The target is a DUF2599 domain-containing protein from Catenibacterium.

Target sequence: MDMLKASIKTYTYNEYFKSVKWITRKGVVSLSITPTSKLYGRTYNNANVLAVHAATAWSLLYKKHKSSSKWKNTASLEAQFNCHVIFAGPNKTPWNIEPHRTETNWAIVVKNFCNP

Starting nanobody, numbered sequentially along the chain: EVQLVESGGGLVQPGGSLRLSCAASGVTASNYIMGWFRQAPGKGREFVATHVTVDGDGRTNYADSVKGRFTISRDNAGNSVYLQMNSLRAEDTAVYYCLFLDLSGNRPRINGLYWGQGTQVTVSS

Predicted starting complex, target first:
Amino acid sequence: MDMLKASIKTYTYNEYFKSVKWITRKGVVSLSITPTSKLYGRTYNNANVLAVHAATAWSLLYKKHKSSSKWKNTASLEAQFNCHVIFAGPNKTPWNIEPHRTETNWAIVVKNFCNP
Amino acid sequence: EVQLVESGGGLVQPGGSLRLSCAASGVTASNYIMGWFRQAPGKGREFVATHVTVDGDGRTNYADSVKGRFTISRDNAGNSVYLQMNSLRAEDTAVYYCLFLDLSGNRPRINGLYWGQGTQVTVSS
């Protein structure tokens, strides 16, 4: 059992996300995410703690939005989401993840700065 | 376990230059990112620059606020990165943190992320 994960208090959807909405720009659909400080990497000085919060937040996001007709390419969306958690933070919000992108290779998603 | 040691920070006048270094030890991955974030007092962490190594290829990315002034580079041995900072401005004053992200595997892994302890850069007359 991962004792660190067992001891970490996680939060609700509304505690992780200030705003989540579908947007369309120039024909491109995005799920536009404005996180709270509960998802900023700087809030947690331990990468494993951040990973638990990111995984929890992702599960909540997925559960709430997966039934939308706009939701596609779940593995790519997850890679895009985690990339934003690490690199975008509060200084580049909202975080936009794009269902039309099919890339799931983590190294390639990151190489293209979260928008492969 | 990866460890990161930053150096090269200091006090510099506006318009001046500094070169930051970050040495990584314990690196076993062949695909990874190294780079720099910064944090000014009272502000959140801000992306500065990254160097991505994937399959021997490198790619650099810069925040718009530093484009044309800062250059990230990597030594030929591969485990150190540098940030050449030119034309420094007061708004560049911050603690600069080196990062390492392990890109091994086929799933996103935030727990492959490592931070250094930071080096202070102060731009002041």

All structures and binding outcomes described here are computational predictions, not experimental observations.

The first candidate carries Ala29Ser in CDR1. The starting nanobody has no reliably modelled position on the target, so Ala29 has no assignable contacts. The candidate ranks about the same and is not kept. The added hydroxyl leaves the binding mode unresolved.

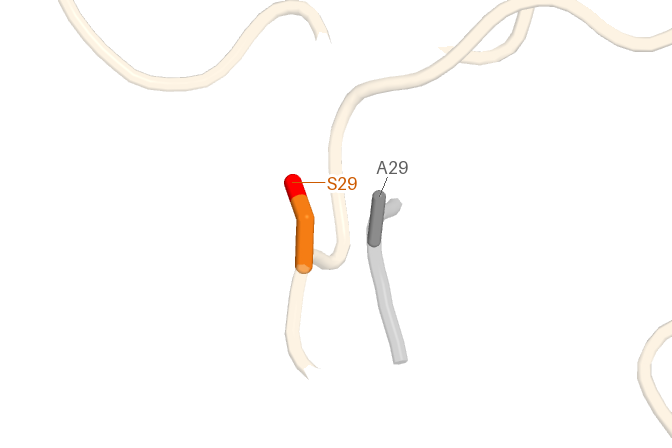
Ala29Ser, with the old side chain gray and the new one orange; target residues, blue in close-ups, are too distant to appear here. These views use one predicted model apiece and draw its polar contacts as dashes; only those that persist from model to model count as bonds in the text.

The next candidate combines Val54Ile in CDR2 with Leu103Gly and Arg107Leu in CDR3, all at positions without defined contacts. Predicted affinity is essentially unchanged. The nanobody still cannot be placed reliably, and the starting design remains the parent sequence.

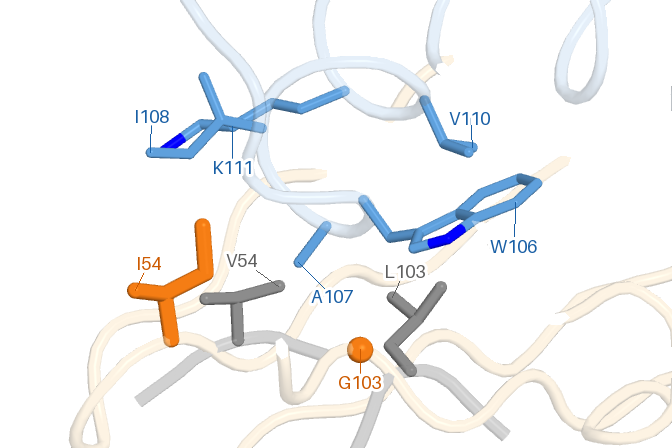
Leu103Gly and Val54Ile, with target Trp106, Ala107, Ile108, Val110 and Lys111.

Leu101Asn puts a polar amide in place of a CDR3 leucine whose partners are likewise undefined. The candidate is comparable by the score. No clear interface emerges, and the change is dropped.

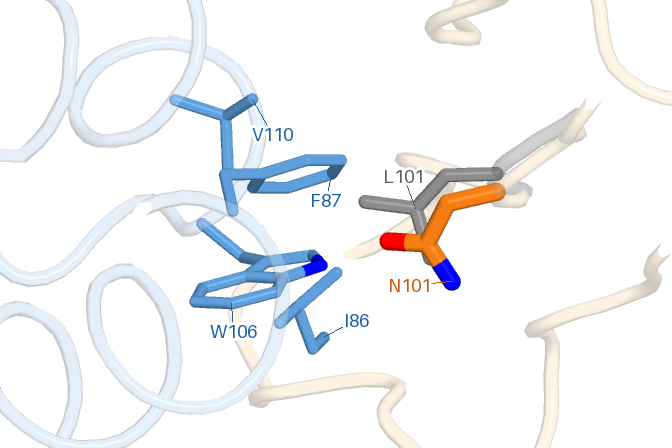
Leu101Asn, with target Ile86, Phe87, Trp106 and Val110.

Ala29Ser is next combined with Ile33Ala in CDR1 and Asn111Gly in CDR3, again without established contacts. Predicted affinity increases greatly, and this candidate becomes the parent sequence. The nanobody now has a defined position: its Ala33 grazes target Phe87 and Val110, its Gly111 lightly meets target Ala47 and Asn48, and its Ser29 has no consistent partner. The two smaller residues may let it approach the target helices more closely, although no single change can be credited.

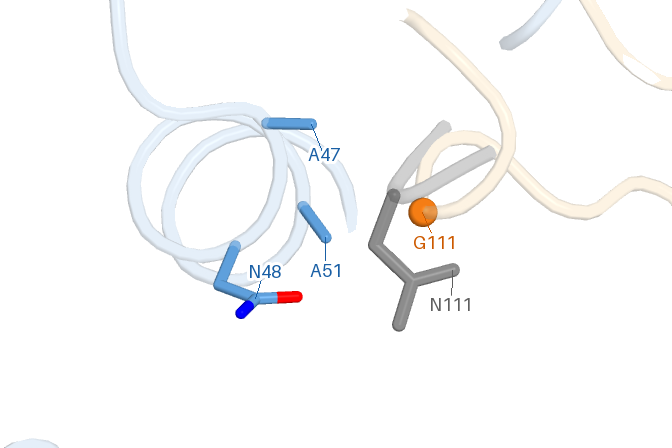
Asn111Gly, with target Ala47, Asn48 and Ala51.

Asp102Ile removes a CDR3 charge in marginal contact with target Trp106. The candidate ranks lower. Isoleucine makes equally little contact with that ring, so it probably gives up a well-solvated group without burying useful hydrophobic surface.

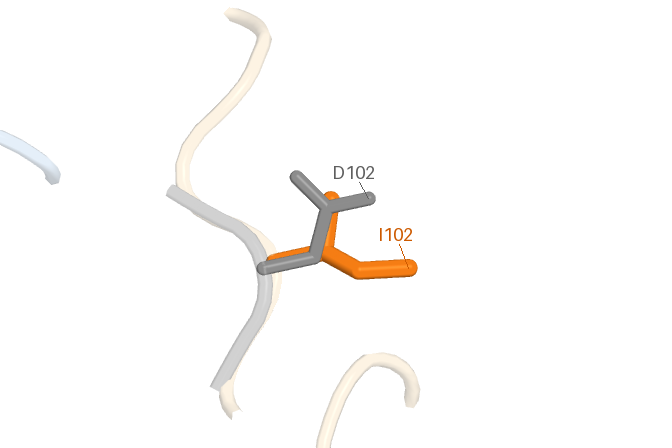
Asp102Ile, with no target residue near enough to be drawn.

Leu103Pro, Arg107Ile and Pro108Ser alter CDR3 together. In the parent sequence, Leu103 rests against target Trp106, Ala107 and Val110, Arg107 brushes target Trp106, and Pro108 lies against target Ala79 and Trp106. The candidate is far inferior by the score. Its placement becomes uncertain, plausibly because adding one proline and removing another reshapes the loop around the tryptophan, though the individual effects are not separated.

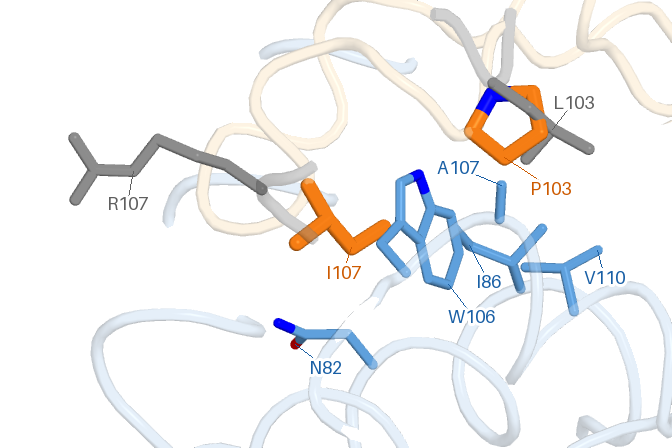
Leu103Pro and Arg107Ile, with target Asn82, Ile86, Trp106, Ala107 and Val110.

Leu103Phe enlarges the binder residue that covers target Trp106, Ala107 and Val110. Predicted affinity decreases. Phenylalanine keeps these partners, but binder Glu46 loses its hydrogen bond to target Asn91, and binder Phe47 replaces Thr50 and Arg59 against target Phe113. The larger ring appears to shift the nanobody at the expense of distant contacts.

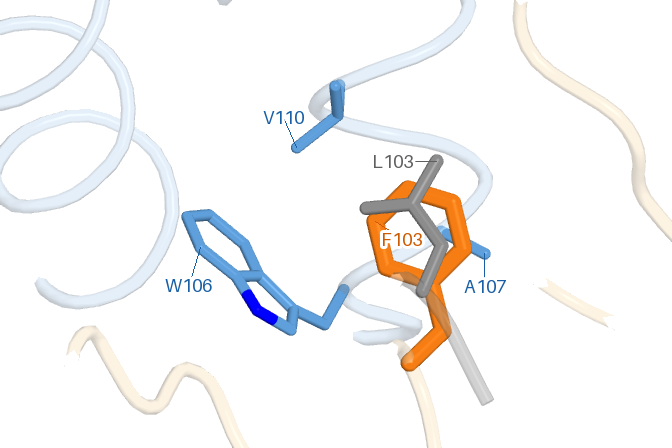
Leu103Phe, with target Trp106, Ala107 and Val110.

Gly112Ala adds a methyl group at a CDR3 position with no persistent target contact. The candidate ranks higher and becomes the parent sequence. Alanine also lacks a steady partner, but binder Asn106 gains a backbone-to-backbone hydrogen bond with target Trp106, while binder Leu101 loses contact with target Val110. The benefit is probably indirect, with the less flexible alanine favoring a suitable loop conformation.

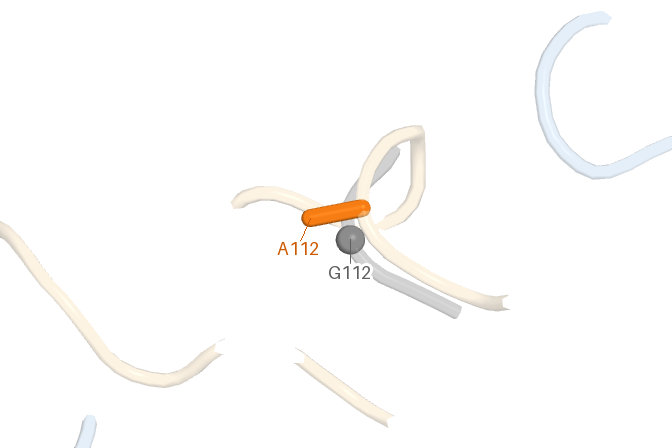
Gly112Ala, with no target residue near enough to be drawn.

Ile110Trp changes a CDR3 residue seated among the target's helical residues Leu50, Ala51, Asn82, Val85 and Ile86. The candidate is expected to be a weaker binder. Tryptophan retains these contacts and reaches target Ala54, but binder Leu101 leaves target Ile86 and binder Pro108 leaves target Ala79. Despite further new contacts elsewhere, the bulky indole may displace neighboring parts of the loop.

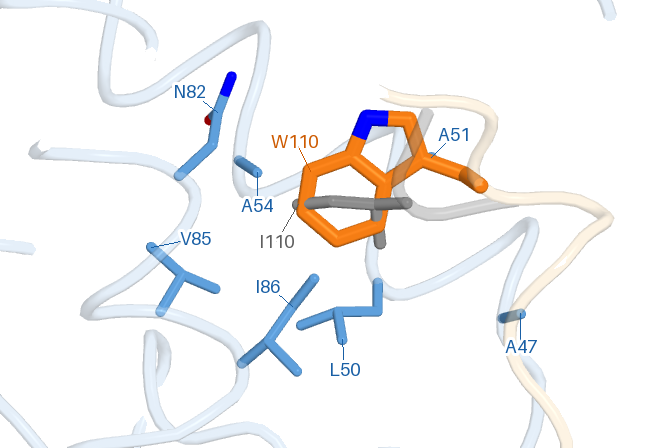
Ile110Trp, with target Ala47, Leu50, Ala51, Ala54, Asn82, Val85 and Ile86.

Ile110Leu places an isomer in the same largely hydrophobic pocket. Predicted affinity increases, and the change joins the parent sequence. Leucine keeps all of isoleucine's partners and adds target Trp106, while Asp64 in the binder framework gains a salt bridge with target Lys92. Moving the branch point away from the backbone likely improves the fit without adding volume.

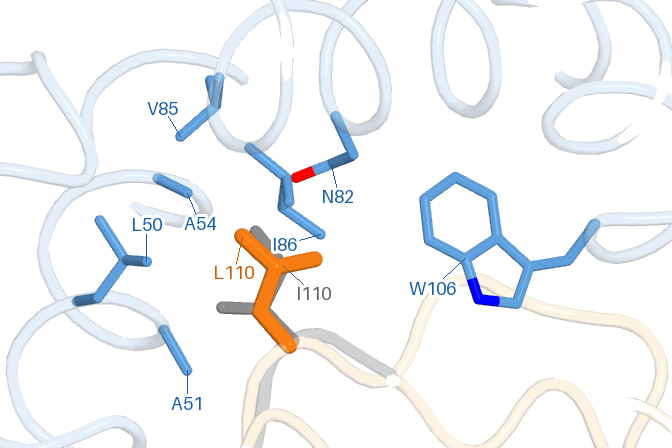
Ile110Leu, with target Leu50, Ala51, Ala54, Asn82, Val85, Ile86 and Trp106.

Pro108Leu replaces the CDR3 proline that now lies against target Ala79, Asn82 and Trp106. The candidate is inferior by the score. Leucine trades target Ala79 for Ile86, and nearby binder residues gain contacts with target Ala47 and Asn48. However, the binder loses its Asn106 backbone hydrogen bond, its Asp64 salt bridge and the contact of its Leu110 with target Leu50. Proline's rigid ring may be what keeps this loop in register.

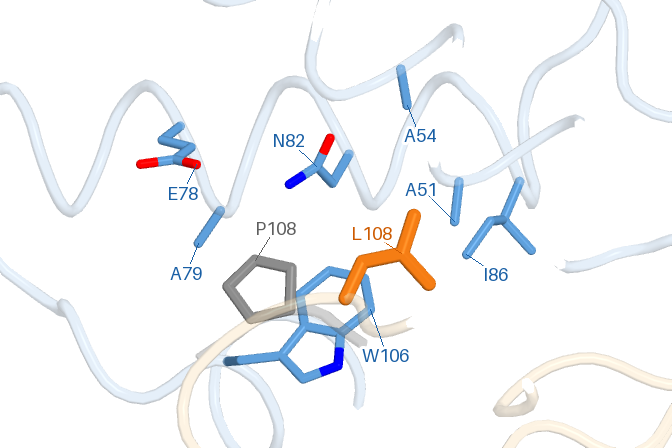
Pro108Leu, with target residues including Ala79, Asn82, Ile86 and Trp106.

Val54Met and Arg59Gly in CDR2 are combined with Asp102Val in CDR3. Binder Val54 contacts target Ala107 and Lys111, and binder Asp102 skims target Trp106. Binder Arg59 lies along target Lys111 and Phe113 and hydrogen-bonds to target Asn112. The candidate ranks far lower. Methionine retains only target Ala107, glycine scarcely reaches target Lys111, and valine stays peripheral. Losing arginine's packing and hydrogen bond is a plausible cause, but the other changes may contribute.

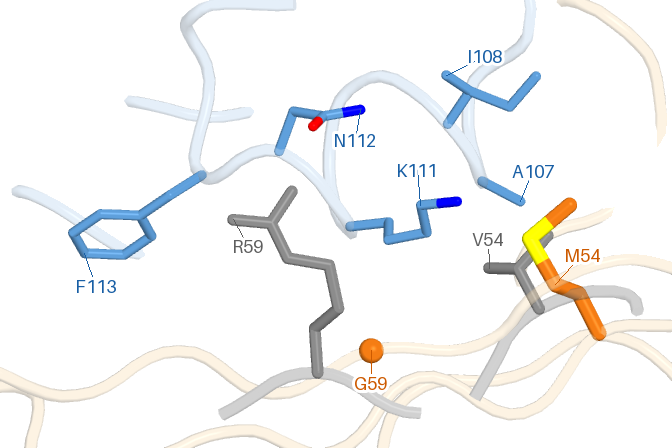
Val54Met and Arg59Gly, with target Ala107, Ile108, Lys111, Asn112 and Phe113.

Leu103Phe recurs in the current parent sequence, where leucine still covers target Trp106, Ala107 and Val110. Predicted affinity decreases sharply. The local partners again persist, while binder Thr50 and Arg59 give way to binder Phe47 at target Phe113. The repetition supports the inference that extra bulk here disturbs the seating of CDR2.

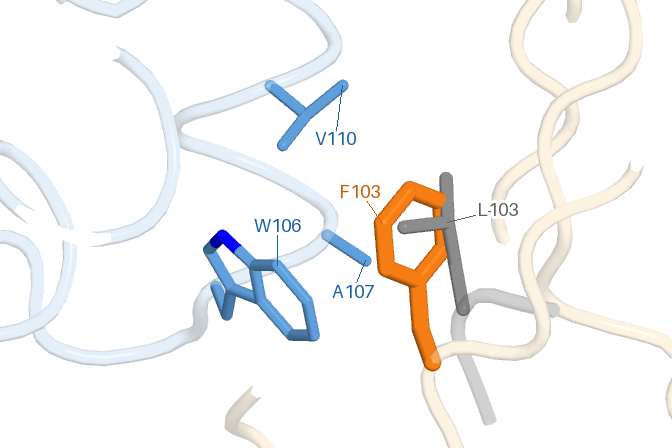
Leu103Phe, beside target Trp106, Ala107 and Val110.

Leu103Ala shortens the side chain on that same patch. The candidate is expected to be a much weaker binder. Alanine reaches only target Ala107, and the binder also loses its Asn106 backbone hydrogen bond, its Asp64 salt bridge and the contact of its Phe47 with target Phe87. Together with the phenylalanine results, this suggests that the patch needs a side chain of about leucine's size and shape.

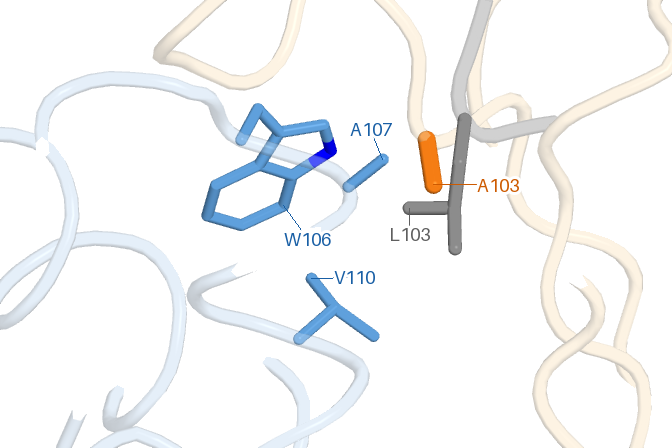
Leu103Ala, with target Trp106, Ala107 and Val110.

Another candidate carries Leu101Asn, Arg107Ile and Pro108Lys. In the parent sequence, Leu101 contacts target Ile86 and Phe87, Arg107 forms a salt bridge with target Glu78, and Pro108 meets target Ala79, Asn82 and Trp106. The candidate is far inferior by the score. Asparagine keeps target Phe87 and hydrogen-bonds to target Trp106, isoleucine leans on that tryptophan, and lysine lies against target Glu78. These contacts apparently cannot replace the lost salt bridge and nonpolar packing, although each change's share is unknown.

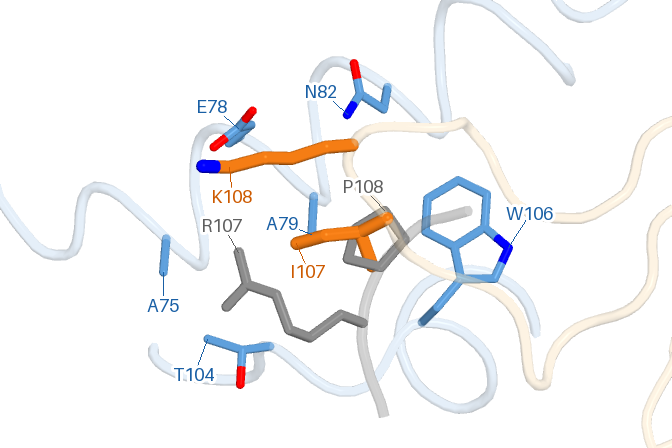
Pro108Lys and Arg107Ile, with the old binder overlaid on the new pose near target Glu78, Ala79, Asn82 and Trp106.

Val52Gln lengthens a CDR2 side chain that sits against target Val110 and Lys111. The candidate ranks far lower. No dependable binding mode remains, so contacts cannot show why, but a longer polar group may be hard to bury where a compact valine fits.

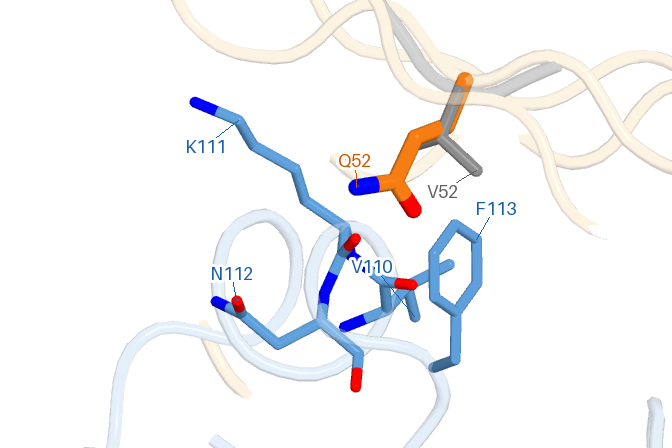
Val52Gln overlaid on the earlier design's pose, with target Val110, Lys111, Asn112 and Phe113.

Gly111Val adds a branched side chain where CDR3 lightly touches target Ala47, Asn48 and Ala51. Predicted affinity stays about the same, and the parent sequence is retained. Valine settles against target Asn48, and binder Leu113 gains contact with target Ile86. The position therefore seems to tolerate more than glycine, without clear benefit.

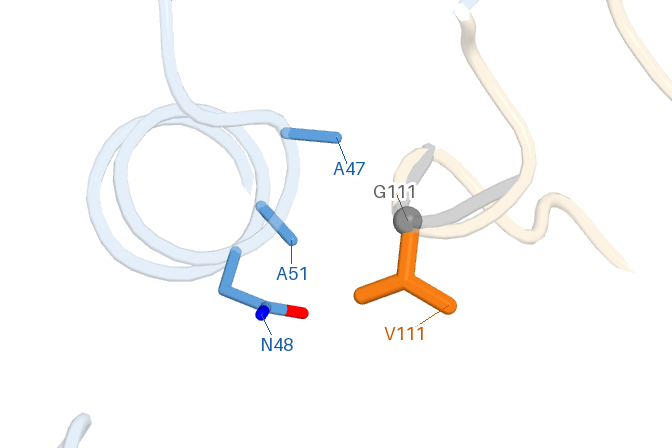
Gly111Val, with target Ala47, Asn48 and Ala51.

The best design overall carries Ala29Ser, Ile33Ala, Ile110Leu, Asn111Gly and Gly112Ala. It ranks far higher than the starting nanobody and has a confidently predicted interface.

Final sequence: EVQLVESGGGLVQPGGSLRLSCAASGVTSSNYAMGWFRQAPGKGREFVATHVTVDGDGRTNYADSVKGRFTISRDNAGNSVYLQMNSLRAEDTAVYYCLFLDLSGNRPRLGALYWGQGTQVTVSS

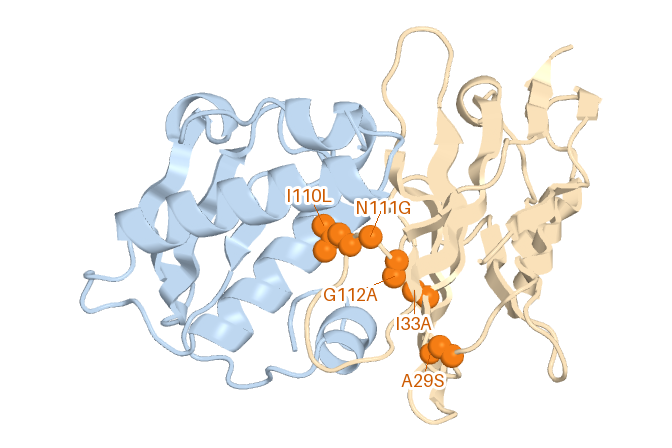
The final complex, with the target pale blue, the binder pale orange and side chains that differ from the start as orange spheres.

The predictions favor a binder whose CDR3 lays medium-sized aliphatic side chains against the target helices. Binder Leu110 fills the pocket bounded by target Leu50, Val85 and Ile86, binder Leu103 covers target Trp106, Ala107 and Val110, and binder Leu101 meets target Ile86 and Phe87. Pro108 and Ala112 are favored in this loop, probably for holding its shape. In CDR2, compact Val52 and Val54 pack around target Lys111, while Thr50 and Arg59 engage target Phe113. Framework Phe37 and Phe47 add aromatic contacts with target Phe87.

Polar contacts surround this modelled core. Binder Asp57, Asp64 and Arg107 pair with target Lys111, Lys92 and Glu78, respectively, and binder Glu46 and Arg59 hydrogen-bond to target Asn91 and Asn112, though none of these binder residues is changed on its own. In the binder, the predictions disfavor aromatic bulk at 103 or 110, a shortened side chain at 103, glutamine at 52, a hydrophobic replacement for Asp102 and loss of Pro108. They favor a close fit that preserves the whole interface over a larger side chain that merely reaches more of the target.